Reshaping an antibody interface against the BAZ1A bromodomain

The target is the bromodomain of human BAZ1A: GGVHELSAFEQLVVELVRHDDSWPFLKLVSKIQVPDYYDIIKKPIALNIIREKVNKCEYKLASEFIDDIELMFSNCFEYNPRNTSEAKAGTRLQAFFHIQAQKL

The starting binder is an antibody Fv with a heavy and a light chain: VH: QVQLVESGGGVVQPGRSLRLSCAASGFTFSSYAMHWVRQAPGKGLEWVAVISYEGSDKYSVDSVKGRFTISRDNSKNTLFLQMNSLRAEDTAVYYCARIPYYSLGTYFDPWGQGTTVTVSS VL: QSVLTQPPSVSAAPGQKVTISCSGSSSNIGNEYVSWYQQLPGTAPKLLIYENNKRPSGIPDRFSGSKSGTSTTLGITGLQTGDEADYYCATWDDSLSGYVFGGGTKLTVL

Modelled complex:
Amino acid sequence: GGVHELSAFEQLVVELVRHDDSWPFLKLVSKIQVPDYYDIIKKPIALNIIREKVNKCEYKLASEFIDDIELMFSNCFEYNPRNTSEAKAGTRLQAFFHIQAQKL
Amino acid sequence: QVQLVESGGGVVQPGRSLRLSCAASGFTFSSYAMHWVRQAPGKGLEWVAVISYEGSDKYSVDSVKGRFTISRDNSKNTLFLQMNSLRAEDTAVYYCARIPYYSLGTYFDPWGQGTTVTVSS
Amino acid sequence: QSVLTQPPSVSAAPGQKVTISCSGSSSNIGNEYVSWYQQLPGTAPKLLIYENNKRPSGIPDRFSGSKSGTSTTLGITGLQTGDEADYYCATWDDSLSGYVFGGGTKLTVL
Repeated sequence: GGVHELSAFEQLVVELVRHDDSWPFLKLVSKIQVPDYYDIIKKPIALNIIREKVNKCEYKLASEFIDDIELMFSNCFEYNPRNTSEAKAGTRLQAFFHIQAQKL
Repeated sequence: QVQLVESGGGVVQPGRSLRLSCAASGFTFSSYAMHWVRQAPGKGLEWVAVISYEGSDKYSVDSVKGRFTISRDNSKNTLFLQMNSLRAEDTAVYYCARIPYYSLGTYFDPWGQGTTVTVSS
Repeated sequence: QSVLTQPPSVSAAPGQKVTISCSGSSSNIGNEYVSWYQQLPGTAPKLLIYENNKRPSGIPDRFSGSKSGTSTTLGITGLQTGDEADYYCATWDDSLSGYVFGGGTKLTVL
């Protein structure tokens, strides 16, 4: 339910942010830093935005929260080839997320 | 071998214009965002501008915005910097530089050898 | 004053070790990859270290990089006279929405 479920989302987001492989996902990619990013990625999302949505109680279902986190990883794999440091970090963090998400 | 060669520098009076060129070879130029970085005499490095792979997105630092325009011609493997309304503080060596493909904008490799712009009366 | 702070100079004898520090903030070094550049006298900068601690092909392992919190360090062991150069740290700064360089450190090998 309400307060318990929101606390669980917050706890999971905190664990993702603390993970060593979170660095590509902490904030939205800058258009100035990576000018072509938003030509390819049309639904951008990052951990800081997901955390803000949790804090504002914008997730009504656990599936909505999970969908945003999976979108974050999907964007990473769409933009970055699998042999890049970014994609490898995404693979490891996604595996960690799947383990932690079992607690929901 | 990957090379970037700048040209078009010179000595000009304040208020005048120059157009810098950077000829690229040894890599697929159209796959890379390209940058200009400058270095005033005896000073450090300052990032100036970036242009996307296809040339559709351009950004420059506030100190040159409205005066400098970055552009590219992918058919000629050439990067440009059009510098209008030049000021004394624009005096510097101008380098073109590449950010490697899929690096998420984290480092420059390679750099050109630079072309010198001197703005003085 | 530079957003990234480096000592203006360091020196040591051939064969010795030096470190060059670079201090920033959470808007840059704290949350972004750091790169280091070597600028030999009269030449263009050359990439020395990327992604905090990685060396491109052709850079010997006596050059090393590390990062802790909002600071980064370039290490050079077995100093050679050819290492005499200016060294710059660099990173993206999210609050300025731009690339920032340290003020540079001149290495003298005596």

The site consists mostly of target loops, from Trp23 to Asp36 and around Pro81, bordered by the helical residues Asp39, Tyr79, Ser85 and Glu86. Antibody residues are marked heavy or light, and numbering runs sequentially along each chain. All structures and outcomes here are computed, and none has been confirmed by experiment. Each round modifies the best design so far, the incumbent.

Heavy Leu104, in CDR-H3, rests against target Glu86 and hydrogen bonds through its backbone to target Gln33, while light Asn31, in CDR-L1, grazes target Leu26. What happens with heavy Leu104 to Arg and light Asn31 to Tyr?

Prediction: The ranking hardly moves, and the starting design stays. The tyrosine settles against target Leu26, but the arginine only brushes its neighbours, so a gain may offset a loss.

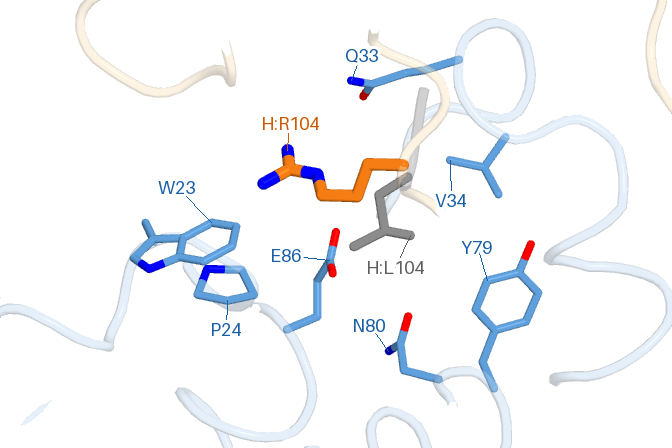
Heavy Leu104 to Arg, with the old side chain gray, the new one orange, and target residues including Gln33 and Glu86 blue. Dashes in these pictures mark polar contacts in a single prediction; a bond that most other predictions lack is treated as absent in the text.

Heavy Val50 in CDR-H2 and light Ser97 in CDR-L3 both skim target Ile32, and the valine also skims target Pro35. What about heavy Val50 to Tyr with light Ser97 to Leu?

Prediction: This ranks worse and is dropped. No reliable pose emerges, so contacts cannot tell us why.

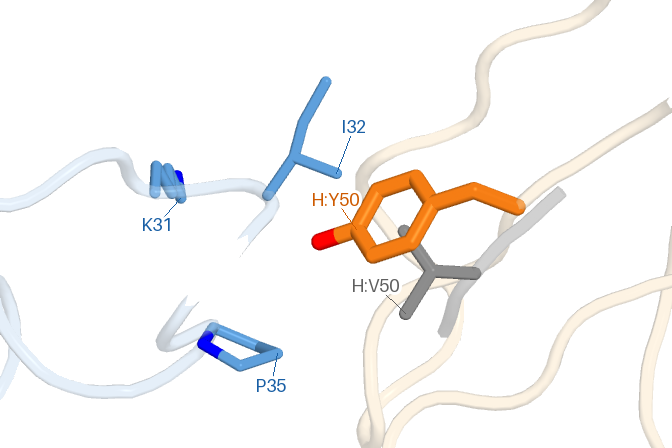
Heavy Val50 to Tyr near target Lys31, Ile32 and Pro35.

Heavy Tyr102, in CDR-H3, lies against target Pro81, and heavy Leu104 still meets target Gln33 and Glu86. How do heavy Tyr102 to Trp and heavy Leu104 to Arg fare?

Prediction: Predicted binding is slightly stronger, and both swaps carry forward. The larger ring covers target Pro81 and Thr84, while the arginine hydrogen bonds to the backbone of target Pro24 and leans on target Glu86. The extra reach of either could be responsible.

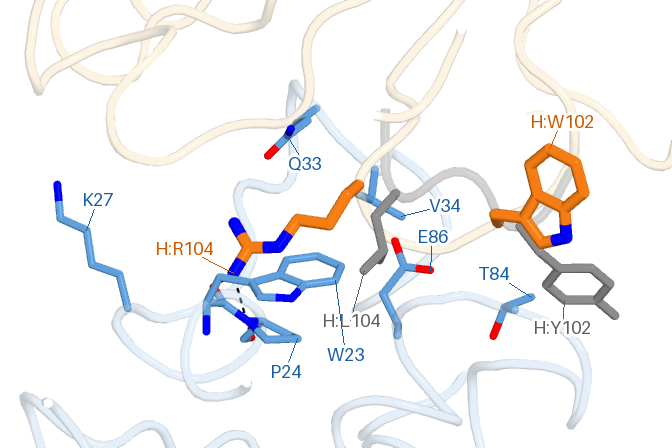
Heavy Tyr102 to Trp and Leu104 to Arg near target Pro24, Thr84 and Glu86.

Heavy Ser103 has no lasting contact, whereas heavy Arg104 now holds target Pro24 and Glu86. What follows from heavy Ser103 to Trp with heavy Arg104 to Ser?

Prediction: The pair is predicted to impair binding and is discarded. The tryptophan meets target Trp23, Pro24 and Glu86, and the new serine's backbone bonds to that glutamate. Perhaps this cannot repay the lost hydrogen bonds from heavy Arg104 to target Pro24 and from light Lys54 to target Ser85.

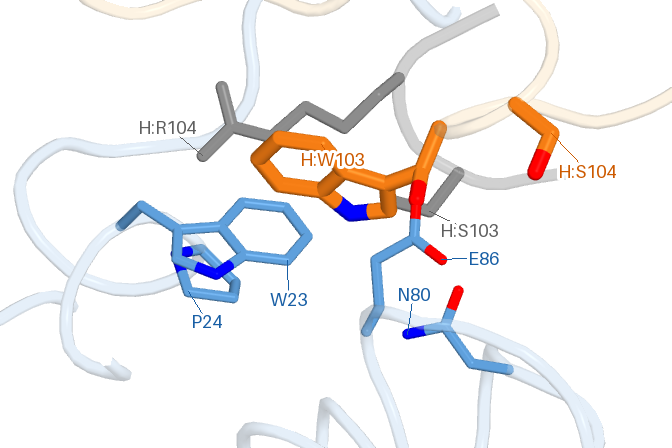
Heavy Ser103 to Trp and Arg104 to Ser near target Trp23, Pro24 and Glu86, with the old binder overlaid on the new pose.

Heavy Trp102 covers target Pro81 and Thr84. What does heavy Trp102 to Leu do alone?

Prediction: Predicted binding is about the same, so the tryptophan stays. The leucine's backbone hydrogen bonds to target Tyr79, and heavy Ser103 gains a bond to target Glu86. A large ring seems dispensable here.

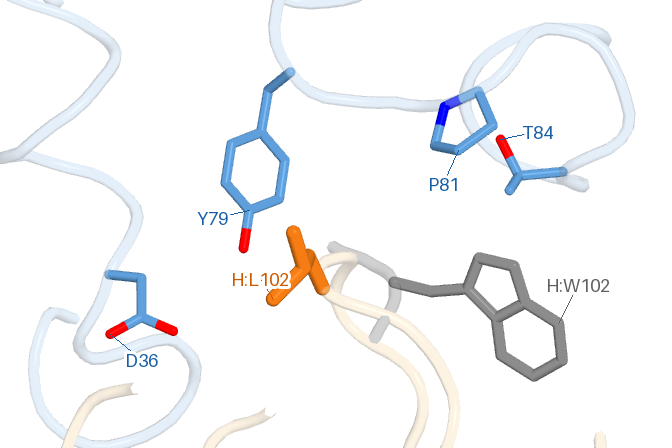
Heavy Trp102 to Leu near target Tyr79, Pro81 and Thr84.

Light Asp94, in CDR-L3, forms a salt bridge with target Lys27. What if light Asp94 to Glu accompanies heavy Trp102 to Tyr, changing the ring on target Pro81 and Thr84?

Prediction: The design ranks about level, and neither swap is kept. The tyrosine only grazes target Tyr79 and Pro81. The salt bridge survives, suggesting that either acid can serve.

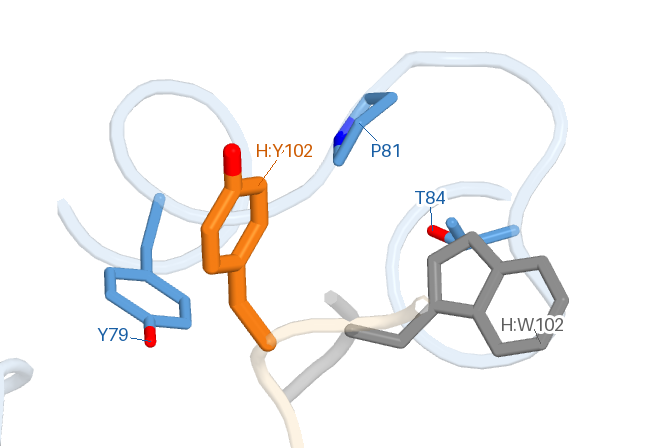
Heavy Trp102 to Tyr near target Tyr79, Pro81 and Thr84.

And if heavy Trp102 to Tyr comes instead with heavy Val50 to Tyr, where the valine lightly touches target Ile32 and Pro35?

Prediction: Little changes in rank, and the incumbent holds. Heavy Tyr50 presses on target Ile32 and bonds to the backbone of target Lys31, but light Glu51 loses its bond to target Ser85. A ring apparently fits here, with gains and losses balancing.

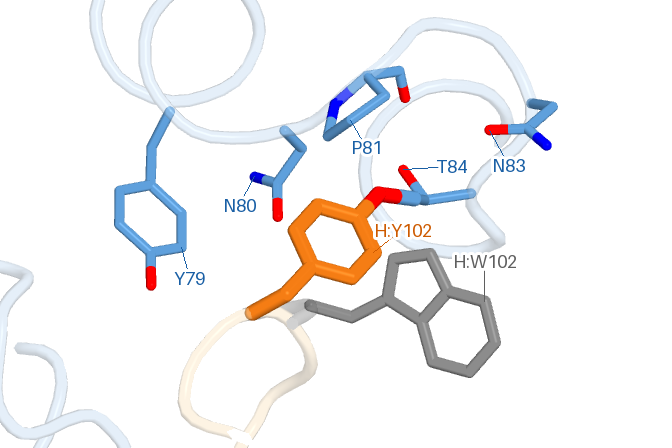
Heavy Trp102 to Tyr beside the target stretch from Tyr79 to Thr84.

Heavy Glu54, in CDR-H2, sits near another acid, target Asp39. What comes of heavy Glu54 to Arg, again with heavy Trp102 to Tyr over target Pro81 and Thr84?

Prediction: This ranks slightly better and becomes the incumbent. The tyrosine keeps contact with target Pro81, and the arginine just reaches target Asp39. Relief of charge repulsion is a plausible reason, though neither swap is tested alone.

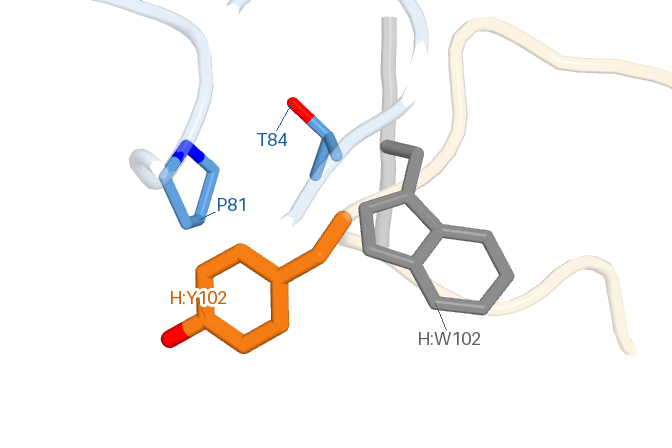
Heavy Trp102 to Tyr near target Pro81 and Thr84.

Heavy Ile99, in CDR-H3, has no steady target partner, and heavy Arg54 brushes target Asp39. What should we expect from heavy Ile99 to Lys with heavy Arg54 to Glu?

Prediction: Predicted binding is far weaker, and both are rejected. Renewed repulsion and a charge in a hydrophobic position might contribute, but without a trustworthy pose this is conjecture.

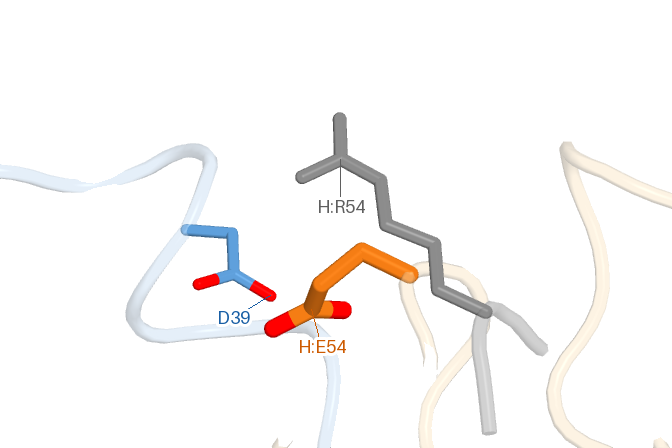
Heavy Arg54 to Glu near target Asp39.

Heavy Arg54 still brushes target Asp39, heavy Ser56 lacks a stable contact, heavy Tyr101 lies on target Asp36, and light Tyr33 on target Trp23. How about heavy Arg54 to Ser, heavy Ser56 to Lys, heavy Tyr101 to Leu and light Tyr33 to Phe?

Prediction: Together they are predicted to stabilize the complex, and all four carry forward. Heavy Lys56 forms a salt bridge with target Asp39, light Phe33 keeps target Trp23 without needing a hydroxyl, and heavy Ser54 and Leu101 make no steady contact. The new charge pair is an appealing explanation, but the credit belongs to the set.

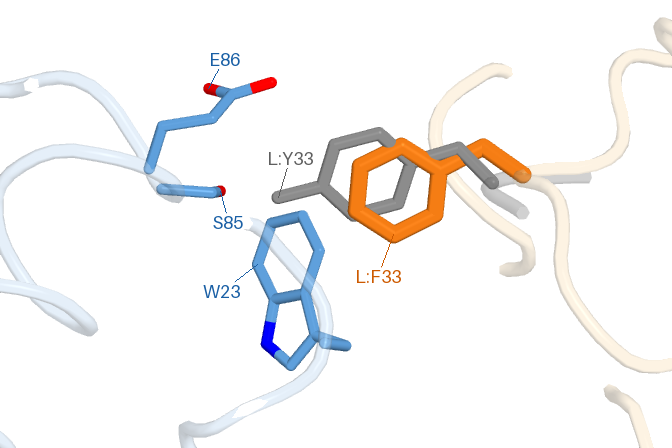
Light Tyr33 to Phe near target Trp23, Ser85 and Glu86.

Light Glu32, in CDR-L1, pairs with the charge of target Lys27 and hydrogen bonds to target Gln33. The backbone of heavy Gly105 also bonds to that glutamine, while heavy Ile99 remains unengaged. Where do heavy Ile99 to Lys, heavy Gly105 to Ala and light Glu32 to His lead?

Prediction: The result is roughly a tie, and none is adopted. All three new residues merely skim target Gln33. Fresh CDR-H2 packing on target Pro35 and Asp36 may compensate for the lost bonds.

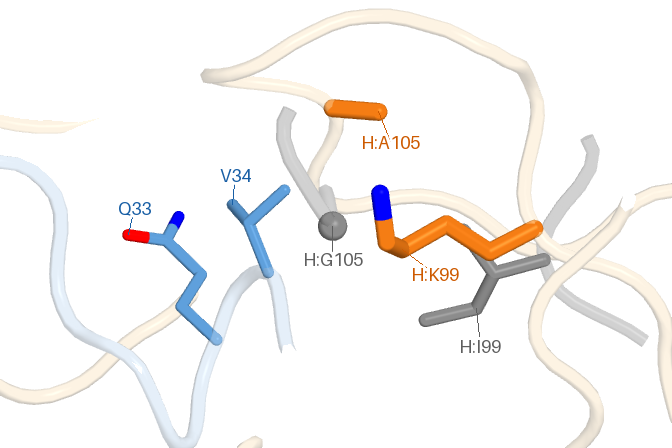
Heavy Ile99 to Lys and Gly105 to Ala near target Gln33 and Val34.

What does light Glu32 to His do by itself, replacing that partner of target Lys27 and Gln33?

Prediction: Predicted binding is essentially unchanged, and the glutamate stays. The histidine only grazes target Gln33, but heavy Arg104 gains a salt bridge with target Glu86, possibly making up the difference.

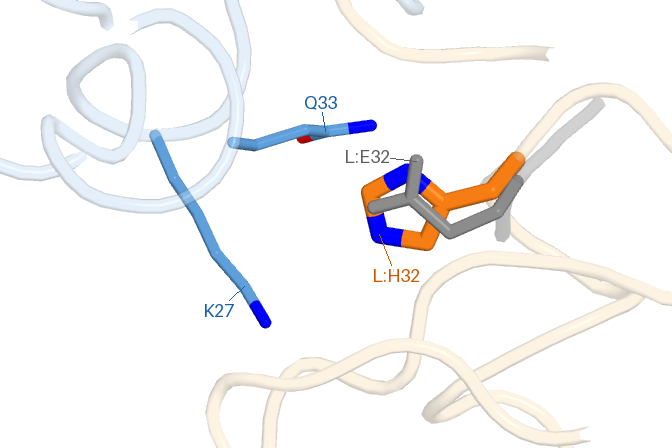
Light Glu32 to His near target Lys27 and Gln33.

Heavy Ser54 and Leu101 have no regular target partners, and light Phe33 rests on target Trp23. What happens with heavy Ser54 to Glu, heavy Leu101 to Tyr and light Phe33 to Tyr?

Prediction: The trio is predicted to destabilize the complex and is set aside. The glutamate finds no steady partner, heavy Tyr101 grazes target Thr84, and light Tyr33 keeps target Trp23. Heavy Arg104 loses its packing against target Pro24, but the contacts otherwise explain little. Since heavy Lys56 remains, its surroundings seem to matter too.

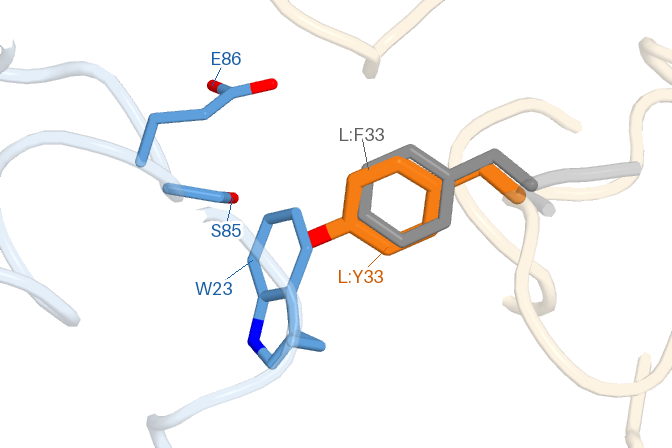
Light Phe33 to Tyr near target Trp23, Ser85 and Glu86.

What if heavy Leu101 to Ser, at a position without steady contact, joins light Glu32 to His, at the partner of target Lys27 and Gln33?

Prediction: The ranking barely shifts, leaving the incumbent in place. The serine stays unengaged and the histidine lacks the salt bridge. Added heavy chain packing on target Pro35, Tyr37 and Thr84 may cover the loss.

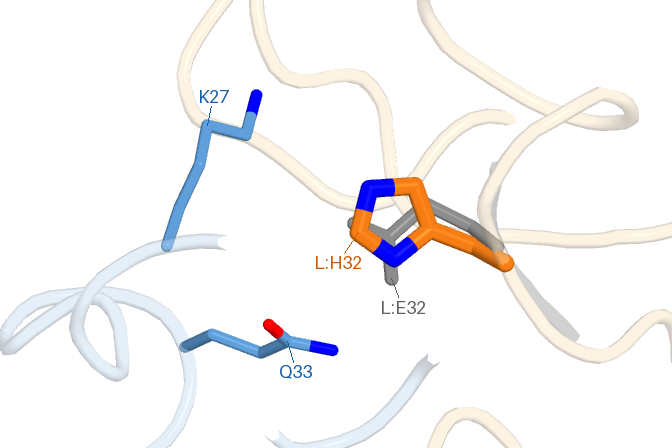
Light Glu32 to His beside target Lys27 and Gln33.

How do heavy Leu101 to Ser and light Glu32 to His behave alongside heavy Ile99 to Lys, where the isoleucine has no lasting target contact?

Prediction: Predicted binding is weaker, and the swaps are dropped. The lysine and histidine scarcely reach target Gln33, the serine skims target Tyr79 and Pro81, and packing is lost at target Pro24, Lys31 and Pro81. Only the lysine distinguishes this from the previous round, so the isoleucine may support the loop's shape. The cost appears to depend on context, since lysine is tolerated alongside heavy Leu101 and Ala105.

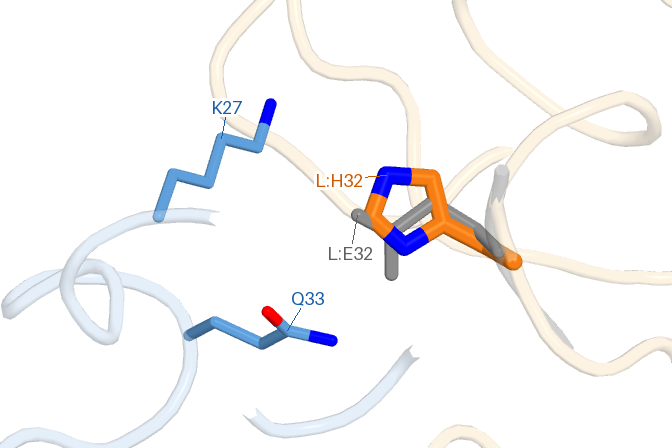
Light Glu32 to His with target Lys27 and Gln33.

The best design overall carries heavy Glu54 to Ser, Ser56 to Lys, Tyr101 to Leu and Leu104 to Arg, plus light Tyr33 to Phe. It ranks far better than the start, with moderate confidence in its predicted interface.

Its sequence is: VH: QVQLVESGGGVVQPGRSLRLSCAASGFTFSSYAMHWVRQAPGKGLEWVAVISYSGKDKYSVDSVKGRFTISRDNSKNTLFLQMNSLRAEDTAVYYCARIPLYSRGTYFDPWGQGTTVTVSS VL: QSVLTQPPSVSAAPGQKVTISCSGSSSNIGNEFVSWYQQLPGTAPKLLIYENNKRPSGIPDRFSGSKSGTSTTLGITGLQTGDEADYYCATWDDSLSGYVFGGGTKLTVL

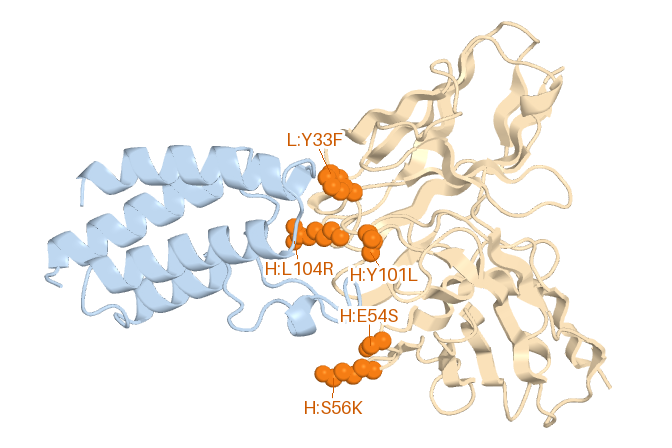
The final complex, with the target pale blue, the binder pale orange, and side chains that differ from the start as orange spheres.

So what does this target want? The predictions favor complementary charges: heavy Lys56 for target Asp39, heavy Asp57 for target Lys31, and an acid at light position 94 for target Lys27, whose other partner, light Glu32, appears replaceable. They favor a design with aromatic packing from light Phe33 on target Trp23, and from heavy Tyr59 and light Trp92 on target Ile32. A long hydrogen bond donor, heavy Arg104, reaches the backbone of target Pro24, while the CDR-H3 backbone and light Tyr99 hold target Gln33, and light Glu51 and Lys54 hold target Ser85. Heavy position 102 accepts Tyr, Trp or Leu.

The predictions lean against an acid at heavy position 54, lysine at heavy position 99, and trading heavy Arg104 for serine beside a bulky neighbour, though these cautions come largely from swaps made in combination.